The target was a 1-acyl-sn-glycerol-3-phosphate acyltransferase from Bacteroidota.

Target sequence: MLKLIGKLFLRLNGWTIADHTPKGIQDVKRCVIVAAPHTSNWDYPFAMSVFYALGVKVRFLAKDSLFKFPLGLIMKGSGGIPVYRSQRNNLVQTMIDLFASREELRLMIPAEGTRSFVREWKSGFYHVAYGAKVPIVLGFLDFKEKKGGFLNVYYPSGNYAKDLYEIQKLYSLIHPKNPDQYSLKDMKFD

Starting binder sequence: MNEKELEPLMAELMIQLVEVVKKVEKDPDDPELLKELKRIMDELIEAVFPYPEVIAKRDGDDPF

The predicted pose of the binder on its target:
Amino acid sequence: MLKLIGKLFLRLNGWTIADHTPKGIQDVKRCVIVAAPHTSNWDYPFAMSVFYALGVKVRFLAKDSLFKFPLGLIMKGSGGIPVYRSQRNNLVQTMIDLFASREELRLMIPAEGTRSFVREWKSGFYHVAYGAKVPIVLGFLDFKEKKGGFLNVYYPSGNYAKDLYEIQKLYSLIHPKNPDQYSLKDMKFD
Amino acid sequence: MNEKELEPLMAELMIQLVEVVKKVEKDPDDPELLKELKRIMDELIEAVFPYPEVIAKRDGDDPF
């Protein structure tokens, strides 16, 4: 049902899937998925539709308040994991521990906040991936080309500044729904 | 629209979505079914995400 819903959503909006991972996303069973660019709440249904259409099981953390009926049915069904107040002080370690307790986990972590006026990425996704010793899968949505999927698989080196630069360079060519709100809109890359 | 107004609208739209998807599965190229499906999907998304397209101020989450 969800796979068909995801395929129909993309078809009816004129979107196609582009999976540039070396062996396809299904072959990457343990990873952090970065979801960028993120400039609109509309990014959520498009991203979920890509995951459903591909049959890829993806988990994500969200505030516990989003799990109230009826939205909670969608959140739980889409792979949401509620984050409670007691967990917020140690979310990076909580997510590393999730990886340690599971053989397969694709954990989606937004790199950009919903706060478009901050021009820098949050580092949590990187520290989770490095600490859990898993690669970073670069998820993307391009609203100009009407494509969603994955740009590449990136293996953290331990040098956050260098790795972040390379990751952001790949995303700098992607067209978000709201370009004026994009964290990378004014950045230059070699 | 607030959460109290959202609950019955969401439940109705989800029921309609399941019913139309079942019909589309049997007749996947019927243009009237596809129109109905798109209407239901757009209404469901607008009911859940009524925000302007501007990214809202962060509400205290770290270290994502």
């Amino acid at each position: 049902m969800l796979k068909l819903i995801g395929k129909l959503f993309l078809r009816l909006n004129g979107w196609t899937i582009a999976d540039h991972t070396p062996k396809g996303i299904q072959d990457v069973k343990r990873c952090v998925i970065v979801a960028a660019p993120h400039t609109s709440n509309w990014d959520y249904p498009f991203a979920m539709s890509v995951f459903y259409a591909l049959g890829v099981k993806v988990r994500f953390l969200a505030k516990d308040s989003l799990f109230k009926f009826p939205l909670g049915l969608i959140m739980k069904g889409s792979g949401g994991i509620p984050v409670y107040r007691s967990q917020r002080n140690n979310l990076v370690q909580t997510m590393i521990d999730l990886f340690a307790s599971r053989e397969e986990l694709r954990l989606m972590i937004p790199a950009e906040g919903t706060r478009s006026f901050v021009r820098e990425w949050k580092s949590g996704f990187y520290h989770v991936a490095y600490g859990a010793k898993v690669p970073i899968v670069l998820g993307f949505l391009d609203f100009k080309e009407k494509k969603g999927g994955f740009l590449n698989v990136y293996y953290p080196s331990g040098n956050y500044a260098k790795d972040l630069y390379e990751i952001q360079k790949l995303y700098s060519l992607i067209h978000p729904k709201n370009p004026d709100q994009y964290s990378l809109k004014d950045m230059k890359f070699d | 629209m607030n959460e109290k107004e959202l609950e019955p609208l969401m439940a109705e739209l989800m029921i309609q979505l399941v019913e139309v998807v079942k019909k589309v599965e049997k007749d996947p190229d019927d243009p009237e079914l596809l129109k109905e499906l798109k209407r239901i999907m757009d209404e469901l998304i607008e009911a859940v995400f009524p925000y302007p397209e501007v990214i809202a101020k962060r509400d205290g989450d770290d270290p994502f």

All structures and binding outcomes here were computed, and none was checked by experiment.

## Design 1: F64Y

F64Y left predicted affinity about where it was. At the binder's C-terminus, F64 had rested against the target's L61, L91, M95 and I109. With the binder repositioned, tyrosine kept M95 and I109, reached P110 and hydrogen-bonded to the backbone of L61, but no longer met L91. The polar gain may simply have offset the lost hydrophobic contact. The starting sequence remained the working design.

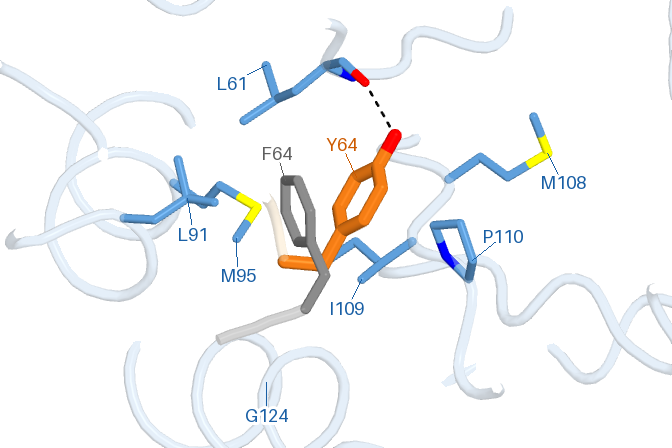
F64Y near target residues L61, L91, M95 and I109, with the old side chain in gray, the new one in orange and the target's residues in blue. Only one of the repeated predictions is pictured each time, with dashes for its possible hydrogen bonds; only those that persist from model to model count as bonds in the text.

## Design 2: M10Q+A11L

With M10Q+A11L, predicted affinity rose sharply. Both positions lay in the binder's first helix. Glutamine kept methionine's contact with the target's P70, while leucine reached F69 and P70 from a position where alanine had made no consistent contact. A larger nonpolar side chain suits that exposed pair of rings, although neither replacement was tested alone.

Elsewhere, the binder's E3 formed a salt bridge with the target's K68, M14 met P70 and K38 hydrogen-bonded to N13, while E7 let go of F69. This became the working design.

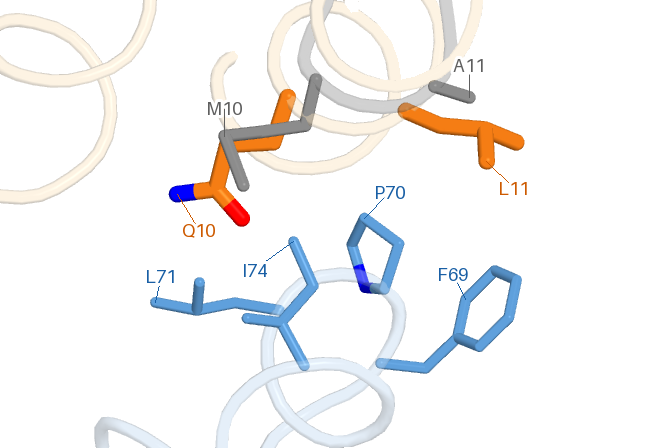
M10Q+A11L beside target residues F69, P70, L71 and I74.

## Design 3: F49A+I55V

F49A+I55V was expected to hurt badly. In the second helix, F49 had lain against the target's N41 and Y44, and I55 against F117 and Q181. After both were shortened, the model could not place the binder reliably. Removing a whole aromatic ring was the bigger chemical change and so the likelier cause, but the pair could not be separated. Neither was kept.

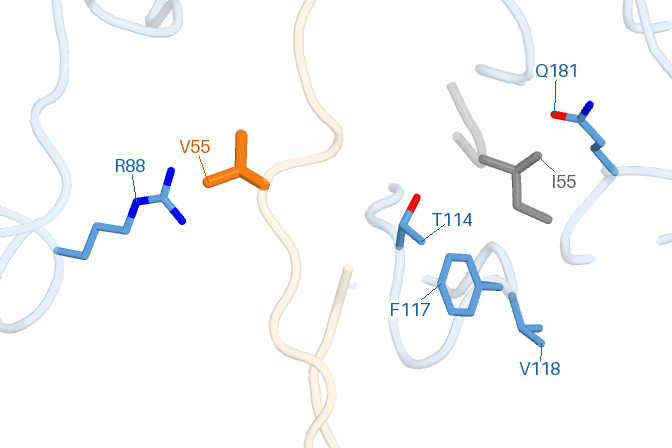
I55V near target residues F117 and Q181, with the variant laid onto the earlier design's pose.

## Design 4: D29H+F49S

The model rated D29H+F49S far less likely to bind. D29, in the loop between the binder's helices, had formed a salt bridge with the target's R11, and histidine lacks the negative charge for that. Serine at 49 left a small polar group where a ring had covered the target's N41 and Y44. No dependable binding arrangement emerged, and either loss could have been responsible. The working design stood.

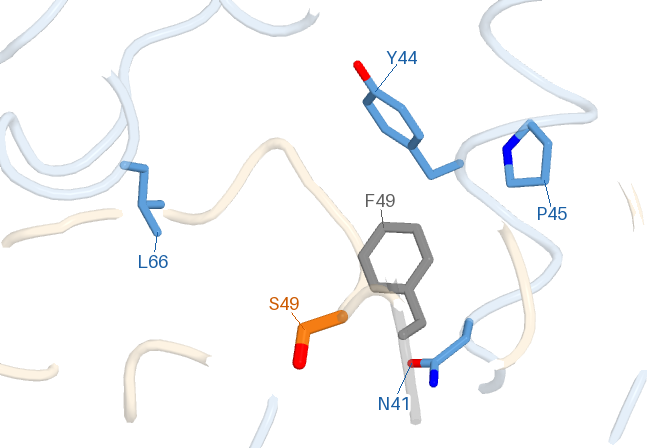
F49S with target residues N41, Y44, P45 and L66.

## Design 5: V21A+P52M

V21A+P52M made little difference to predicted binding. In the first helix, V21 had sat against the target's M1, L4 and I5, which alanine only grazed. In the second, the backbone of P52 had hydrogen-bonded to the target's S40 and N41, whereas methionine lay loosely near L66 and L71.

The binder moved, bringing its F49 to the target's W42, Y51 to L71 and I55 to L66. It gave up contacts from F49 to Y44 and P63 to L61, along with Y51's backbone hydrogen bond to N41. Gains and losses apparently balanced, and the replacements were not carried forward.

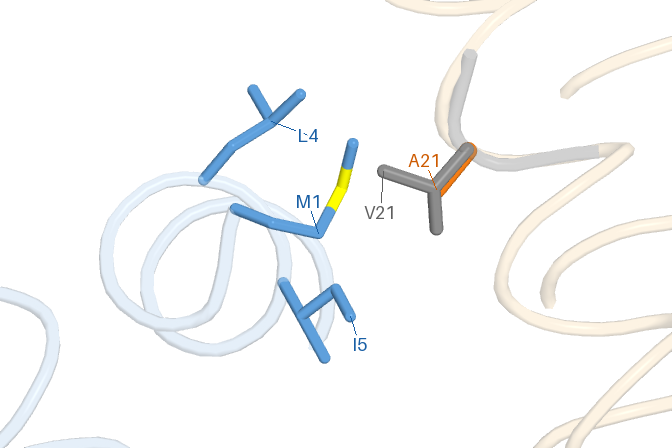
V21A next to target residues M1, L4 and I5.

## Design 6: E25N+K38Q

Predicted affinity fell steeply with E25N+K38Q. E25, in the binder's first helix, had leaned on the target's L4, and K38, in the second, had hydrogen-bonded to N13. Both replacements traded a charged side chain for a shorter neutral amide, and the binder's position became uncertain. Lost reach or lost charge might have mattered, though these modest contacts did not explain so large a drop. Both were discarded.

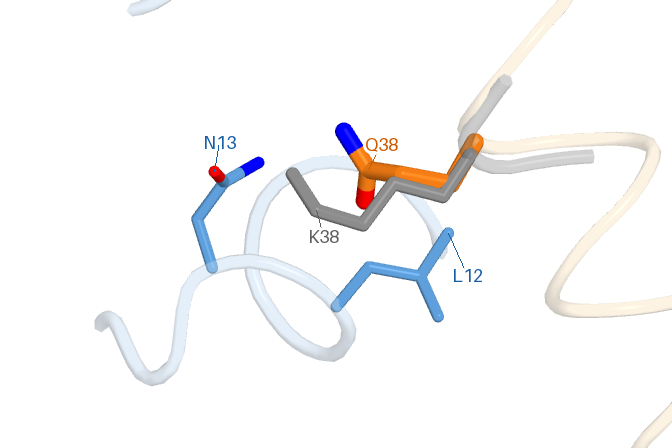
K38Q near target residues L12 and N13.

## Design 7: M14I

M14I was predicted to weaken binding greatly. From the first helix, M14 had extended to the target's P70 and I74, but with isoleucine the model found no convincing complex. Since this was the only replacement, hydrophobicity alone was evidently not enough here. Methionine is long and flexible, while isoleucine branches next to the backbone and probably could not fit the same space. M14 stayed.

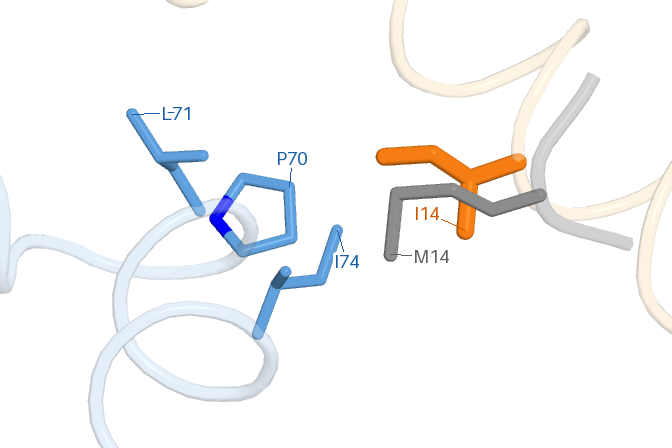
M14I facing target residues P70, L71 and I74.

## Design 8: P28V+F49H

P28V+F49H left the binder much less likely to bind, by the model. The backbone of loop residue P28 had hydrogen-bonded to the target's R11, and F49 had contacted N41 and Y44. The variant had no trustworthy placement and was dropped.

Histidine kept a ring at 49, but a smaller, more polar one. Alanine, serine and histidine there had now each accompanied a large loss, suggesting a need for hydrophobic bulk, although each came with another replacement.

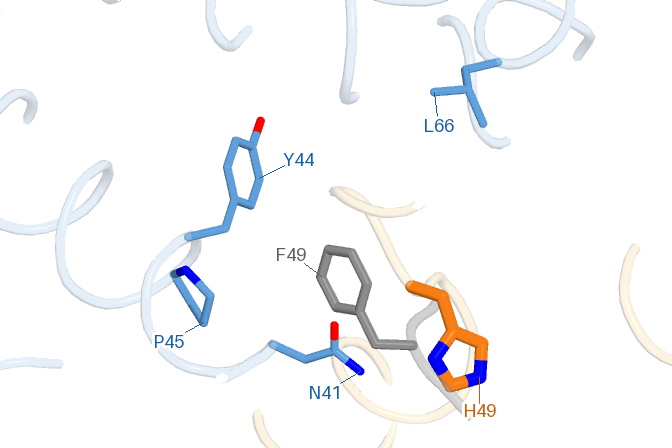
F49H among target residues N41, Y44, P45 and L66.

## Design 9: P52H+F64M

Predicted affinity decreased with P52H+F64M. Position 52 lost its backbone hydrogen bonds to the target's S40 and N41, and histidine merely brushed R115. At the C-terminus, methionine kept the target's L91, V92 and G124 but missed L61, I109 and V128, which phenylalanine had reached.

As the binder shifted, its P63 exchanged the target's L61 for L91, F49 left Y44 and Y51 lost its hydrogen bond to N41. Unlike in design 5, little new hydrophobic contact appeared to compensate. Neither replacement was adopted.

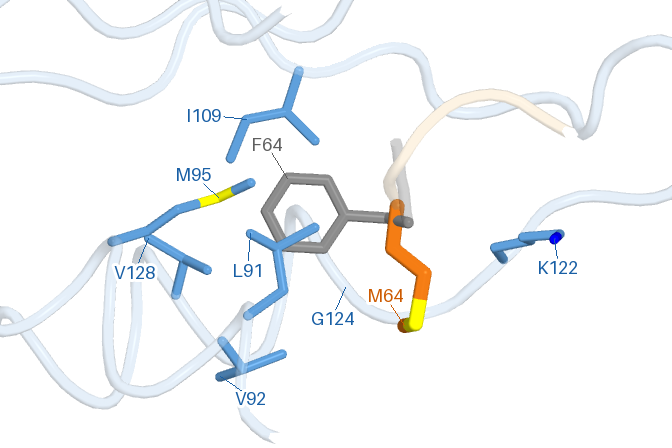
F64M with target residues L91, V92, I109, G124 and V128.

## Design 10: L37A

L37A was predicted to strengthen binding. L37, in the second helix, had pressed against the target's L8 and L12, and alanine made only faint contact with them. Its neighbors gained instead: the binder's L34 reached the target's R11 and M41 reached L8. Farther off, F64 met P110, while contacts from V21 to L4, M41 to I5 and P63 to L61 disappeared.

A smaller side chain may have let the surrounding residues settle better against the target's N-terminal helix. L37A joined the working design.

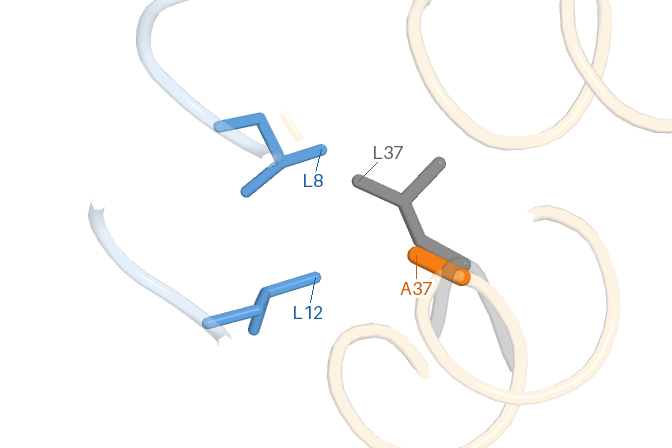
L37A opposite target residues L8 and L12.

## Design 11: P28Y+K57Y

P28Y+K57Y was expected to hurt. Tyrosine at loop position 28 preserved the backbone hydrogen bond to the target's R11. Tyrosine at 57, late in the second helix, reached P110, where lysine had had no regular partner.

The binder also gained contacts from V21 to the target's L4 and I55 to N41, plus a backbone hydrogen bond from G60 to R88. However, L34 left R11, and P52 lost its hydrogen bonds to S40 and N41. The added rings may have disturbed more than they contributed, and the working design was unchanged.

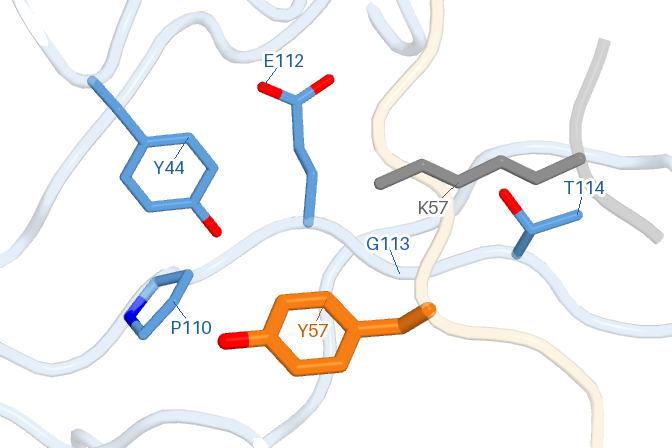
K57Y near target residues Y44 and P110, with the old binder laid onto the new pose.

## Design 12: I40V+P52I

With I40V+P52I, predicted affinity increased. Both lay in the second helix, and position 40 had no persistent target contact before or after. At 52, the backbone hydrogen bonds to the target's S40 and N41 gave way to an isoleucine contact with L66.

The binder settled differently, with its M41 on the target's I5, L44 on I74 and F49 on P45. V54 left H38 and T39, and Y51 lost its hydrogen bond to N41. A firm hydrophobic contact at 52 would fit the weaker showings of loosely placed methionine and polar histidine, and removing a proline may also have regularized the helix. Still, I40V could have contributed, and both were carried forward.

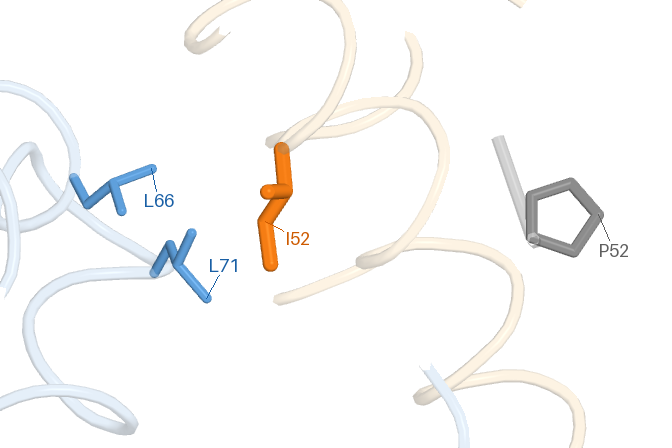
P52I beside target residues L66 and L71, with the old binder laid onto the new pose.

## Design 13: P50A+D62P

By the model, P50A+D62P was more likely to bind. Position 50, in the second helix, made no lasting target contact as either residue. In the binder's tail, D62 had made a backbone hydrogen bond to the target's K63, which proline hardly reached.

The gains came nearby: the binder's D59 and D61 both formed salt bridges with K63, and I52 met L71, although F64 left F60. Alanine may have steadied the helix while proline stiffened the tail, presenting its acidic groups to the lysine. The pair entered the working design.

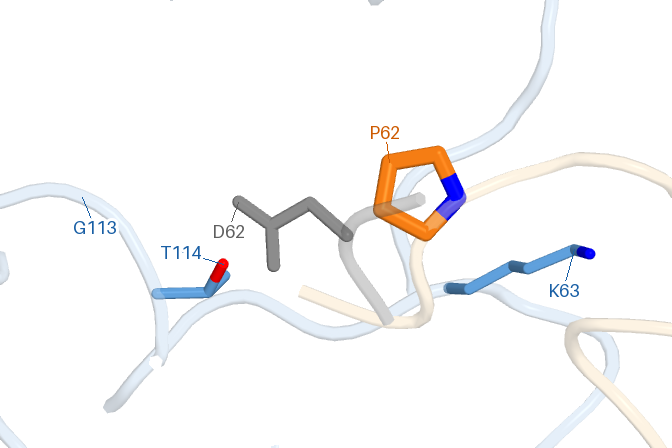
D62P near target residues K63, G113 and T114.

## Design 14: V21W+K22W

V21W+K22W was predicted to weaken binding. In the first helix, tryptophan at 21 added the target's L4 to valine's contacts with M1 and I5, but tryptophan at 22 lost lysine's contact with M1.

The binder's Q10 met the target's P70 and E46 hydrogen-bonded to W42. Against that, the E3 salt bridge to K68 broke, M41 left I5 and I52 left L71. The bulky rings may have nudged the helices out of their better fit, and they were not retained.

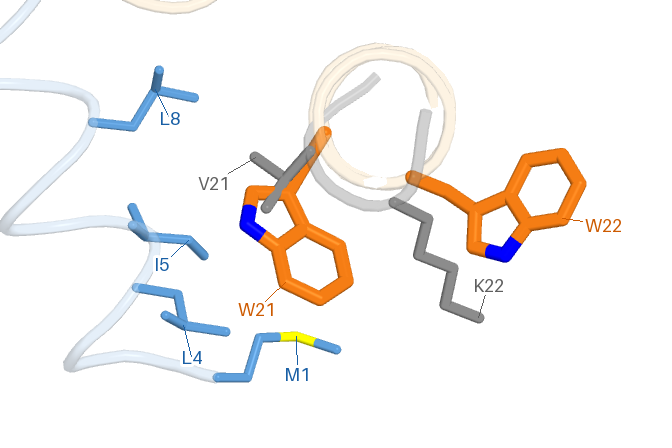
V21W+K22W alongside target residues M1, L4, I5 and L8.

## Design 15: V18I+P63A

Predicted affinity held roughly steady with V18I+P63A. Position 18, in the first helix, only skimmed the target's M1 as either residue. In the tail, alanine kept proline's backbone hydrogen bond with the target's K63, as suits a bond that needs no particular side chain. It also touched L66, while the binder's I52 lost L71. With no clear benefit, the working design stayed as it was.

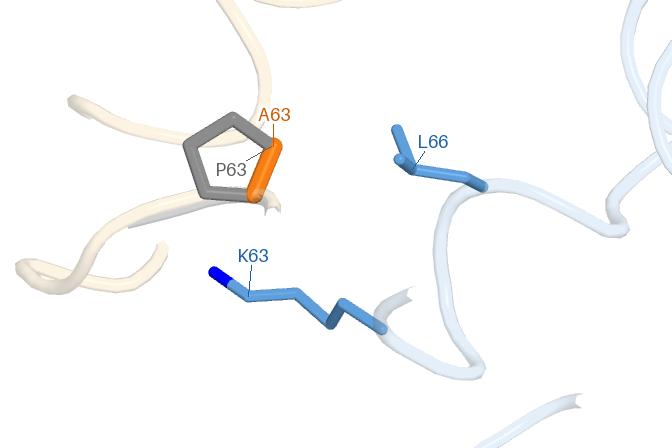
P63A with target residues K63 and L66.

## Design 16: L17Y+I55V

Predicted affinity fell with L17Y+I55V. Both positions kept their partners, with 17 in the first helix on the target's I5 and 55 in the second on L66. The binder's V21 and K22 lost the target's M1, and M41 lost I5, while V21 gained L4 and M41 gained L12. Tyrosine may have crowded the target's N-terminal helix, or valine may have covered L66 less well. Neither was kept.

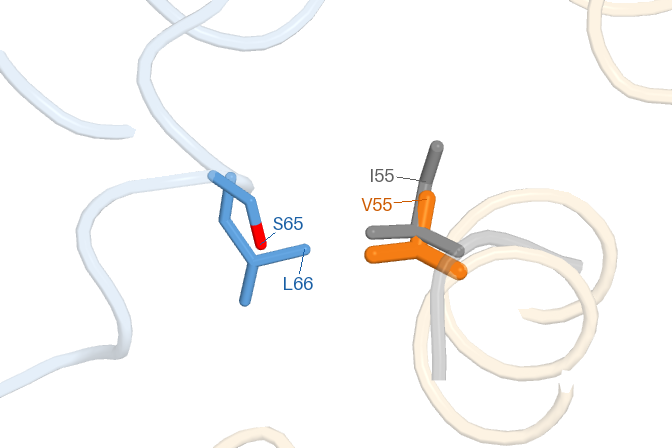
I55V near target residues S65 and L66.

## The overall best and what the target favored

Design 13 was the best overall, combining M10Q+A11L+L37A+I40V+P50A+P52I+D62P. It had a confidently modelled interface and was far more likely to bind than the start, by the model.

Final binder sequence: MNEKELEPLQLELMIQLVEVVKKVEKDPDDPELLKEAKRVMDELIEAVFAYIEVIAKRDGDPPF

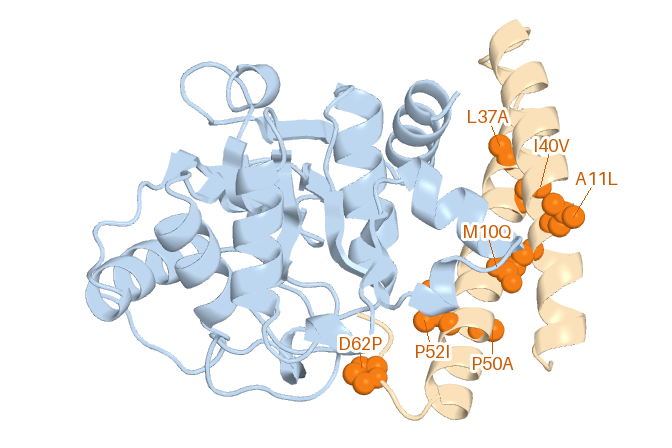
The final complex, with the target in pale blue, the binder in pale orange and side chains that differ from the start as orange spheres.

The predictions favored a broad hydrophobic face. The binder's L11 and M14 covered the target's F69, P70 and I74, with flexible methionine strongly preferred to isoleucine at 14. Its L17, V21, V24, L34 and M41 lined the target's N-terminal stretch from M1 to L12, where a small residue at 37 did better than leucine. The binder's I45 and aromatic F49 sat against the target's W42 and P45. Nonpolar side chains at 48, 52 and 55 covered L71 and L66, and an aromatic residue suited position 64.

Around that face, the favored design set acidic groups against the target's basic ones: E3 and E7 with K68, D29 with R11, D59 with K63, and D61 with K63 and R88. The binder's K38 supplied a hydrogen bond to the target's N13.

The predictions argued against M14I and, less directly because the replacements came in pairs, against small or polar residues at 49, neutral amides at 25 and 38, and bulky aromatics at 17, 21 and 22. Added bulk was favored only where the surrounding contacts could accommodate it.